How can a small helical protein grip a surface of polar loops and short strands? Exposed backbone, serines, threonines and charged groups all interact well with water, so a binder must replace those interactions while covering what nonpolar surface it can reach. Here the target is a cupin type-2 domain-containing protein from Debaryomycetaceae, and the binder is a two-helix, 64-residue miniprotein. Every structure and binding effect below is a prediction, presumably reasonable but not measured.

Target sequence: MMKFVEHKSHNLAPPKRYISGFDNQGRSIINELIDPDIKWTDVSNDSNEHSGQFSLVYATKGFPIDISESNDINFYKKSLQNGVSITIPGGSVMRVVDMAPGSTSPMHRTTSIDYGIVLQGQVEAIMDSGDSVLLNKDDIFVQRGTMHAWRNTSATDYARMIYILISSKPLEVDGKALREDLGGVNGVPRNE

Starting binder: SERARLREYYGELADPITKRIGKVAYEYLFGENVSPERRAALKAEAEELVAQQTAALDKWKELR

Predicted complex (target, then binder):
């Protein structure tokens, strides 16, 4: 069960998320049954530390995605109730992440292609090799199942990322699959 | 493995500083009855800690 909390980012207004739909005649409309005000959860690690907040803004399972009979919307609603990991095997996740000042994640990997976009602030993408790149607002990072950490470089301001994570096959290196390893990331279930 | 060792060393350098930043920044942002003088001191401490975090990570990156 996800525990929704108040949005805390002092320097960032929460975004709205709109979903399209269909009327009884098959014409395109805006879905009014899903609240555009997105819901937030705290990202926790040990103790009382505040690392930031996540918002699950859409989720799907299966490809091609089945939008018939609102199956995708119903899956998203269940995902909000039950919680999801960082990724969904065989599916996709769209997540907004507000990173607390100075936060640095543990090294972690998901078996996915992740499209990451900086919506506000400056973040650093750090590979387990020591390679890194500094990303400013509007910059894009494509994560390809790599072991990585994310860092908000501001001492006082929240940064915001949006991620679209699409399930992938694990890469094999020397006959060994590079599988999900969430390290010390807390507050989300694991897929195994 | 050497990759596992680098991952472990990352945590040893980054996590303690990050936890200190989190506490200082949290009081700066959400502290009750924080004087303007205390708020300025908290901001300066958070900035110093982020500079220390940057230096520690730069040192770790040089170990690759």
């Amino acid at each position: 069960m996800m525990k929704f909390v108040e949005h805390k980012s002092h320097n960032l207004a929460p975004p709205k998320r709109y979903i399209s739909g269909f009327d009884n005649q098959g014409r395109s409309i805006i879905n009014e049954l899903i609240d555009p005000d997105i819901k937030w959860t705290d990202v926790s690690n040990d103790s009382n530390e505040h690392s930031g907040q996540f918002s699950l803004v859409y989720a799907t399972k299966g490809f091609p995605i089945d939008i018939s009979e609102s199956n995708d919307i119903n899956f998203y609603k269940k995902s909000l109730q039950n919680g999801v990991s960082i990724t969904i095997p065989g599916g996709s996740v769209m997540r907004v992440v507000d990173m607390a000042p100075g936060s640095t994640s543990p090294m972690h990997r998901t078996t996915s292609i992740d499209y990451g976009i900086v919506l506000q602030g400056q973040v650093e993408a750090i590979m387990d090799s020591g390679d890194s790149v500094l990303l400013n607002k509007d910059d894009i990072f494509v994560q390809r199942g790599t072991m990585h950490a994310w860092r908000n470089t501001s001492a006082t301001d929240y940064a915001r990322m949006i991620y679209i994570l699409i399930s992938s096959k694990p890469l094999e290196v020397d006959g060994k699959a590079l599988r999900e390893d969430l390290g010390g990331v807390n507050g989300v279930p694991r897929n195994e | 493995s050497e990759r596992a060792r680098l991952r472990e060393y990352y945590g040893e350098l980054a996590d303690p500083i990050t936890k200190r930043i989190g506490k200082v920044a949290y009081e700066y942002l959400f502290g009750e009855n924080v004087s303007p003088e205390r708020r300025a001191a908290l901001k300066a401490e958070a900035e110093e800690l982020v500079a220390q975090q940057t230096a520690a990570l730069d040192k770790w990156k040089e170990l690759r």

Each variant is compared with the working design, initially the starting binder, and replaces it only if favored. Changed residues always belong to the binder.

## Variant 1

Problem: Ala14 in helix 1 grazes target Thr104, and Ala46 in helix 2 grazes target Ala155. What does Ala14→Val + Ala46→Pro do?

Solution: The pair is predicted to impair binding, and no reliable pose emerges. Proline lacks the backbone NH that a helix needs and may distort helix 2; valine also suits helices less than alanine.

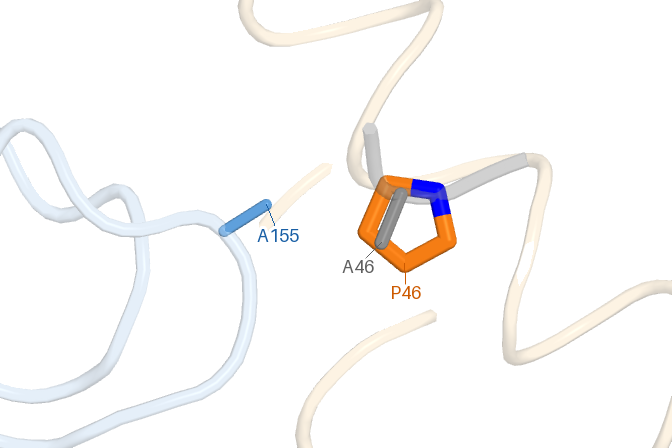
Ala46→Pro near target Ala155, with the old side chain gray, the new one orange and target residues blue. The close-ups each come from a single predicted structure, whose polar contacts are dashed; some don't hold up in repeat predictions, and the text doesn't count them.

## Variant 2

Problem: Lys43 in helix 2 rests against target Thr156, while Arg3 and Lys19 have no steady partner. How does Arg3→Lys + Lys19→Leu + Lys43→Arg fare?

Solution: The calculation strongly disfavors it. Its placement is too uncertain for contacts to explain why.

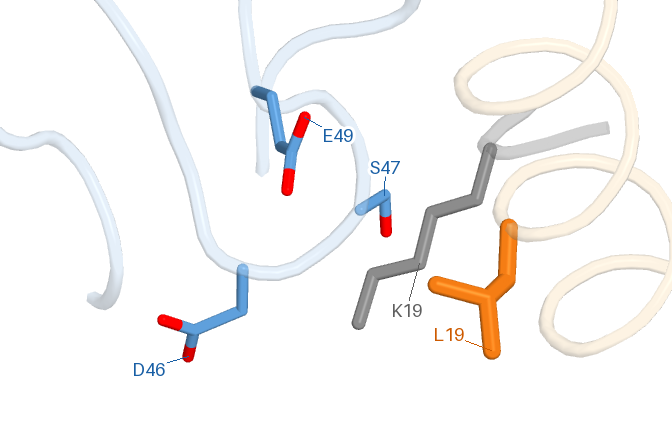
Lys19→Leu near target Asp46, Ser47 and Glu49.

## Variant 3

Problem: In helix 1, Ala14 grazes target Thr104, Asp15 has no steady contact, and Ala25 meets target Pro101. What follows from Ala14→Phe + Asp15→Ala + Ala25→Arg?

Solution: Binding is predicted to improve, and this becomes the working design. Phe14 covers Thr104, and Ala15 brushes target Ser47. Arg25 lies along target Ala100 and Pro101, hydrogen-bonding to Asn48 and the backbones of His50 and Pro101. Longer side chains plausibly fill gaps, although no change earns individual credit.

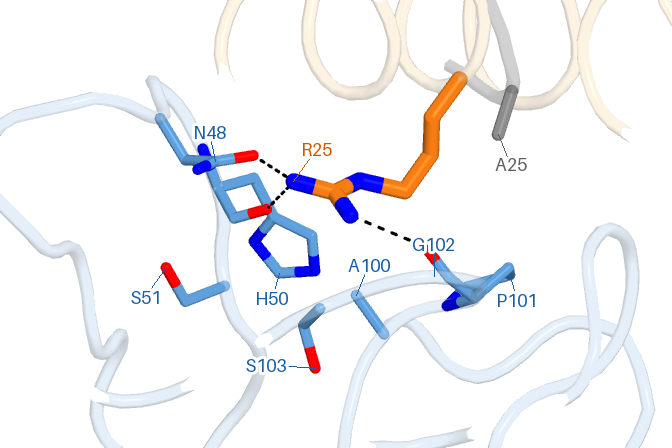
Ala25→Arg among target Asn48, His50, Ala100 and Pro101.

## Variant 4

Problem: Lys19 skims target Ser47, and Glu47 in helix 2 lies against target Ala155. What about Lys19→Arg + Glu47→Lys?

Solution: A much weaker binder is expected, with no dependable pose. The charge reversal may upset local electrostatics, but that is conjecture.

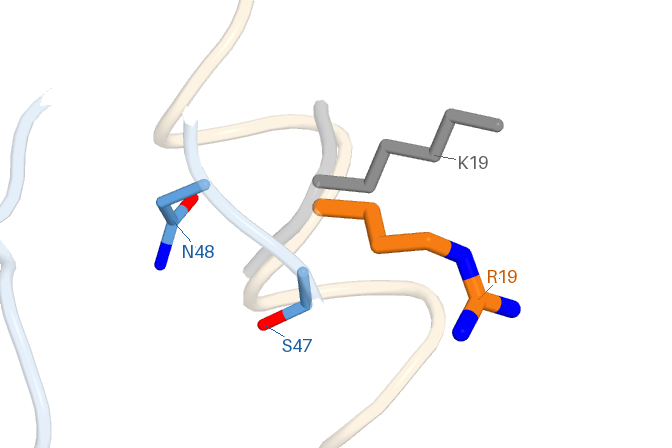
Lys19→Arg near target Ser47 and Asn48.

## Variant 5

Problem: Arg7 contacts target Met107 and Met147 and forms a salt bridge with Asp181; Tyr26 skims target Glu49. How does Arg7→Asp + Tyr26→His compare?

Solution: Predicted binding is essentially unchanged, so the working design stays. Neither new residue holds a contact, while binder Leu6 reaches Met147. The salt bridge appears dispensable here.

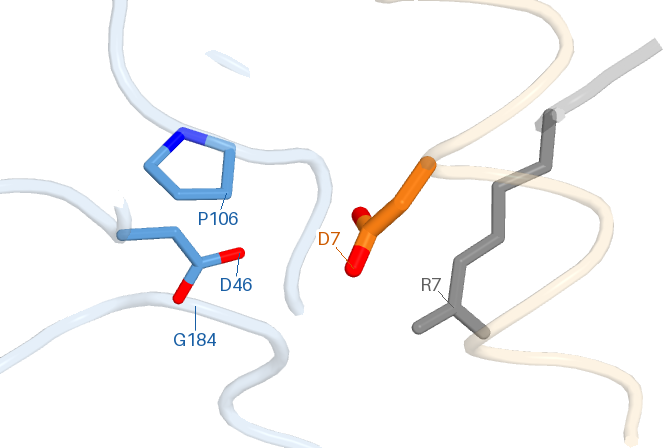
Arg7→Asp, with the old binder overlaid on the new pose, near target Asp46, Pro106 and Gly184.

## Variant 6

Problem: Near Arg7 and its methionine contacts, Tyr10 covers target Thr104, Pro106, Met107 and Ala149 and hydrogen-bonds to the Ser105 backbone. Leu57 in helix 2 meets target Ile126 and Arg151. What does Arg7→Phe + Tyr10→Leu + Leu57→Phe do?

Solution: It underperforms badly in silico. Phe7 meets Met107 and Ala149, and Phe57 meets Thr104 and Arg151, but Leu10 disengages. Losing tyrosine's ring and hydroxyl may contribute, as may the added bulk at 57.

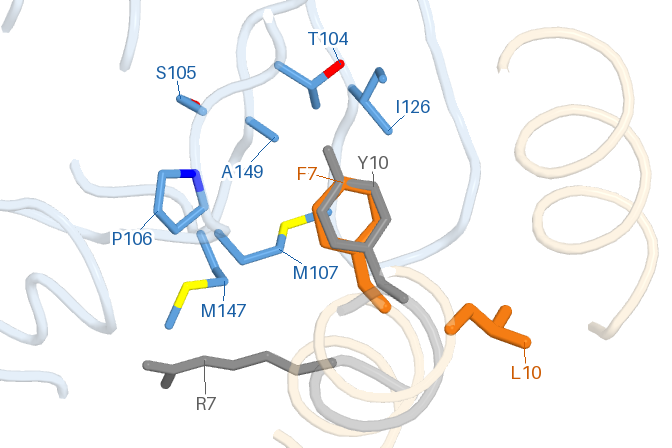
Arg7→Phe + Tyr10→Leu near target Thr104, Ser105, Pro106, Met107 and Ala149.

## Variant 7

Problem: Phe30, late in helix 1, touches target Lys8 and His50; Leu57 touches target Ile126 and Arg151. What is the effect of Phe30→His + Leu57→Phe?

Solution: The calculation disfavors the pair. His30 only brushes target Lys8 and Tyr158, while Phe57 lies against target Glu124, Ile126 and Ser132. Binder Tyr28 and Leu29 each lose contact too, suggesting that the end of helix 1 loosens.

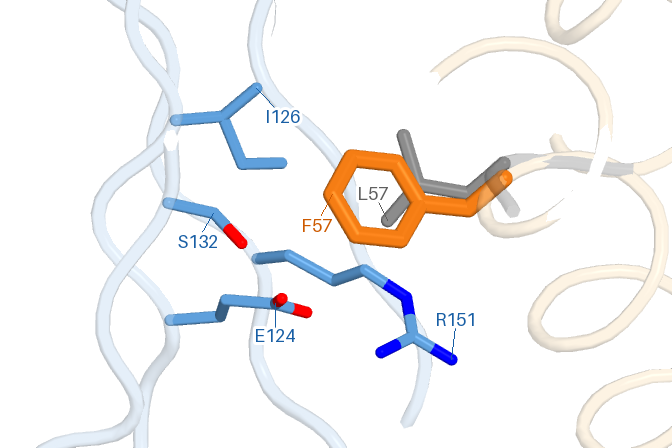
Leu57→Phe among target Glu124, Ile126, Ser132 and Arg151.

## Variant 8

Problem: Early in helix 1, Arg3 and Leu6 skim target Asp128, and Arg3 also Val173. How does Arg3→Tyr + Leu6→Ala fare?

Solution: It performs about equally in silico and is not kept. Both new residues settle against Asp128, but binder Lys61 loses its salt bridge to target Glu124. Gains and losses may cancel.

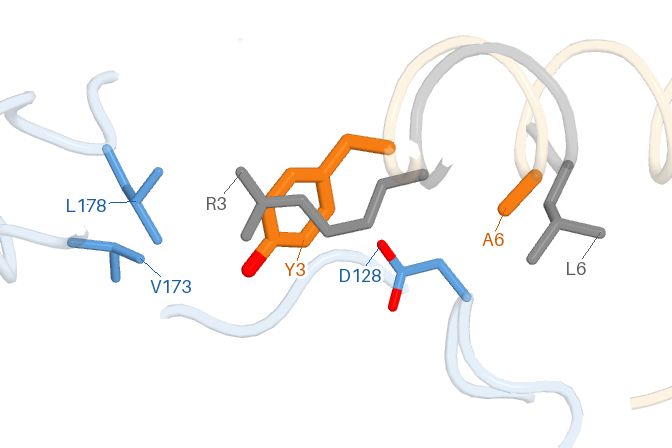
Arg3→Tyr + Leu6→Ala near target Asp128, Val173 and Leu178.

## Variant 9

Problem: Ile21 in helix 1 sits against target Gly102, while Ala44 in helix 2 has no steady contact. What follows from Ile21→Met + Ala44→Glu?

Solution: A stronger binder is expected, and both changes carry forward. Met21 keeps the Gly102 contact, Glu44 stays unengaged, and binder Arg25 gains target Ser103. Flexible, unbranched methionine may fit this loop better, though the contacts explain little.

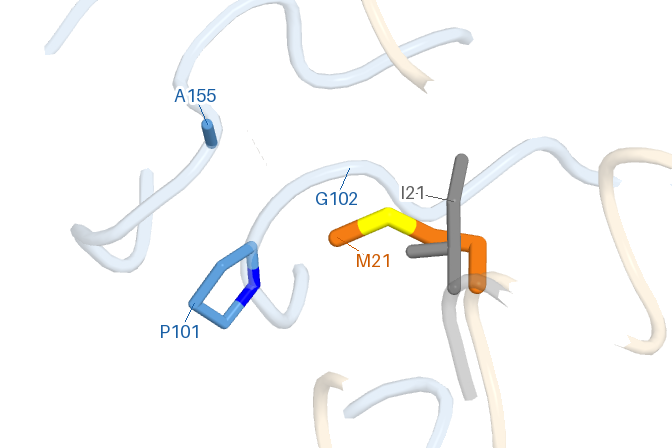
Ile21→Met near target Pro101, Gly102 and Ala155.

## Variant 10

Problem: Within helix 1, Pro16 has no steady partner and Gly22 grazes target Asn48. What does Pro16→Asn + Gly22→Ala do?

Solution: The calculation favors it, making it the working design. Ala22 meets target Glu49, Asn16 stays unengaged, and Met21 gains target Ala155. Arg7 trades its earlier partners for hydrogen bonds to the target's Asp128 and Ser129 backbones. Replacing proline and glycine plausibly steadies the helix.

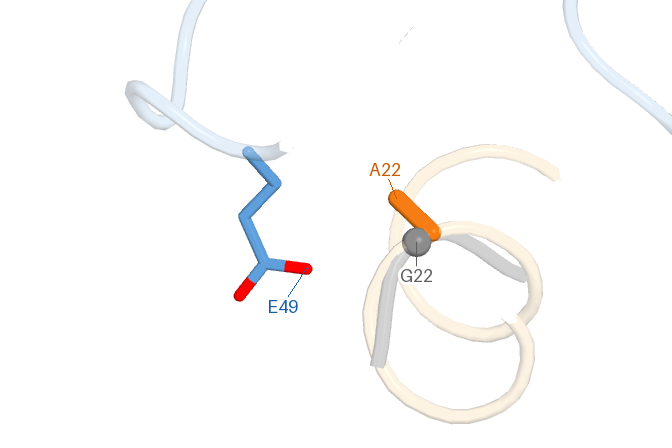
Gly22→Ala beside target Glu49.

## Variant 11

Problem: Ala46 grazes target Ala155, and Leu57 rests on target Ile126. What about Ala46→Val + Leu57→Lys?

Solution: Binding is predicted to be severely impaired, with no trustworthy pose. Lysine may bring an unwelcome charge to Ile126, near target Arg151, or branched valine may crowd Ala155.

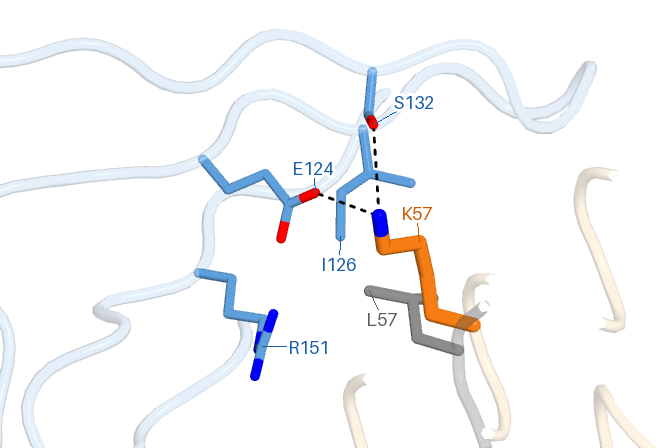
Leu57→Lys near target Glu124, Ile126, Ser132 and Arg151.

## Variant 12

Problem: Arg25 lies along target Ala100, Pro101 and Ser103, hydrogen-bonding to the His50 and Pro101 backbones. Tyr26 skims target Glu49 and His50; Arg20 has no steady partner. How does Arg20→Glu + Arg25→Gly + Tyr26→Asp compare?

Solution: It underperforms markedly in silico. Asp26 hydrogen-bonds to His50, but neither Glu20 nor Gly25 engages. Losing arginine's network is a likely cause, and glycine may also weaken the helix.

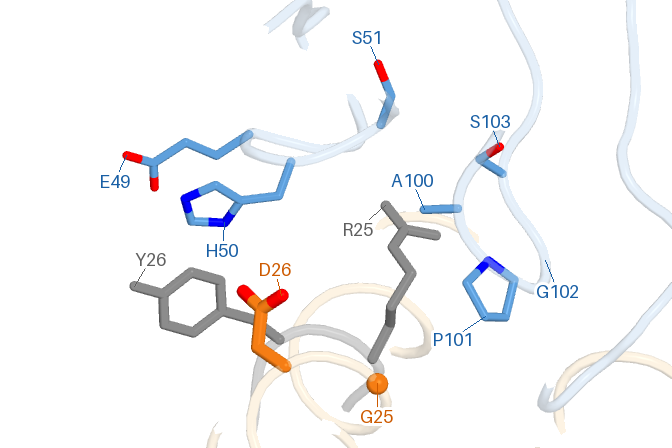
Arg25→Gly + Tyr26→Asp near target Glu49, His50, Ala100 and Pro101.

## Variant 13

Problem: Lys23 has a backbone hydrogen bond with target Glu49, and Phe30 covers target Lys8 and His50. Lys61, late in helix 2, engages target Glu124, Gly130 and Ser132. What follows from Lys23→Gly + Phe30→Asn + Lys61→Arg?

Solution: The calculation heavily disfavors it. Arg61 preserves lysine's interactions, whereas Gly23 and Asn30 lose their partners, so the cost probably arises in helix 1.

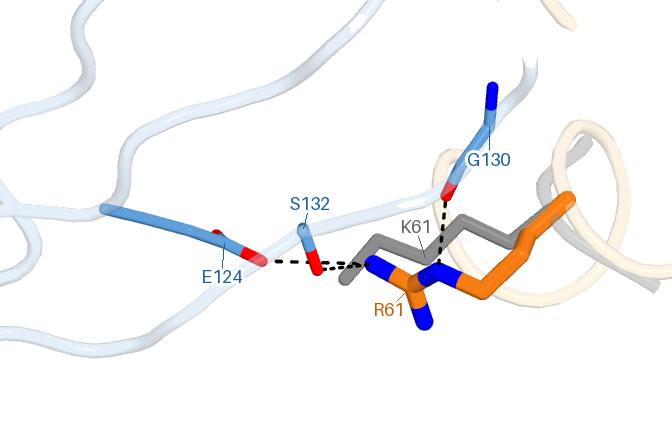
Lys61→Arg beside target Glu124, Gly130 and Ser132.

## Variant 14

Problem: Met21 touches target Gly102 and Ala155, and Ala22 touches target Glu49. What happens with Met21→Ile + Ala22→Gly, which restores the starting residues?

Solution: Weaker binding is expected. Ile21 contacts only Gly102, and Gly22 hardly reaches Glu49. Since Asn16 and Glu44 remain, this supports the value of Met21 and Ala22 as a pair, without separating them.

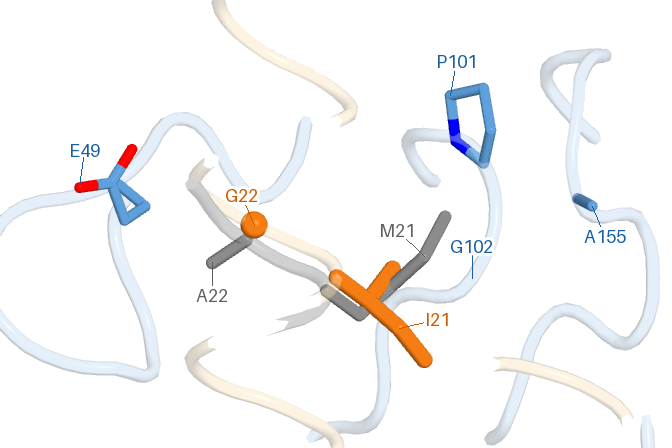
Met21→Ile + Ala22→Gly near target Glu49, Gly102 and Ala155.

## Variant 15

Problem: Arg7 bonds to the target's Asp128 and Ser129 backbones, and Glu47 meets target Ala155. Lys61 forms a salt bridge with target Glu124 and a hydrogen bond with Ser132. How does Arg7→Lys + Glu47→Ala + Lys61→Leu fare?

Solution: The changes are predicted to impair binding greatly, leaving the pose uncertain. Leucine cannot make lysine's polar bonds, though the other changes may share the cost.

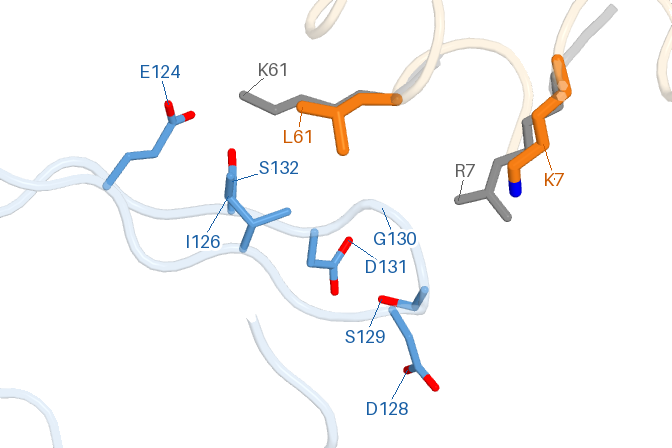
Lys61→Leu + Arg7→Lys near target Glu124, Asp128, Ser129 and Ser132.

## Variant 16

Problem: Met21 spans target Gly102 and Ala155, while Trp60 in helix 2 covers target Asp128 and Gly130. What does Met21→Phe + Trp60→His do?

Solution: A far weaker binder is expected. Phe21 adds target Pro101, but His60 merely brushes Gly130, and binder Arg7 and Lys61 each lose contact with that loop. The smaller ring at 60 is a plausible cause, although Phe21 may also fit poorly.

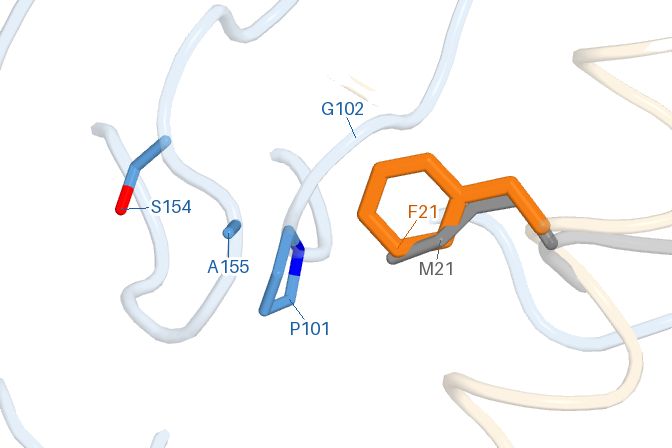
Met21→Phe near target Pro101, Gly102 and Ala155.

## What the target wants

The best design is variant 10, which includes the changes from variants 3 and 9. It has a confidently modelled interface and is predicted to bind far better than the start.

Final binder: SERARLREYYGELFANITKRMAKVRYEYLFGENVSPERRAALKEEAEELVAQQTAALDKWKELR

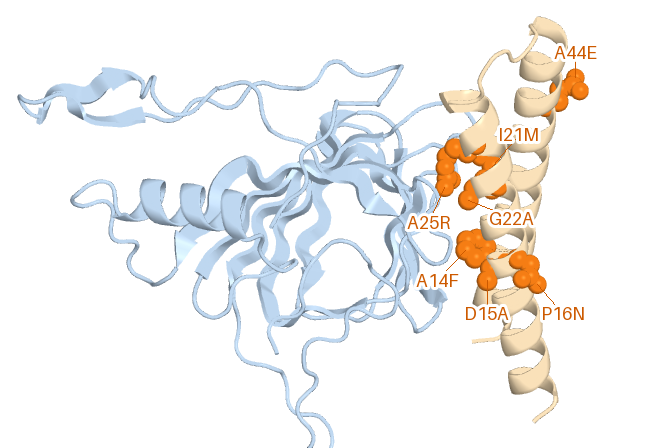
The final complex, with the target pale blue, the binder pale orange and changed side chains as orange spheres.

In helix 1, the predictions favor aromatic Phe14 over target Thr104 and Arg151, flexible Met21 against Gly102 and Ala155, and small Ala22 beside Glu49. Arg25 supplies length and hydrogen-bond donors for the target's His50 and Pro101 backbones. Nonpolar Leu29 and Phe30 cover target Lys8, His10, His50 and Tyr158.

In helix 2, they favor keeping Lys43, Glu47 and Val50 against target Ala155 and Thr156, and polar Gln53 and Thr54 bonded to Gly102 and Arg151. Aliphatic Leu57 suits target Ile126, and broad Trp60 covers Asp128 and Gly130. Positive Lys61 and Arg64 pair with target Glu124 and Asp131.

The calculations suggest avoiding proline or glycine within the helices, polar residues at 30, bulk or charge at 57, and a smaller ring at 60. Because changes always come in groups, each single-position preference remains an inference.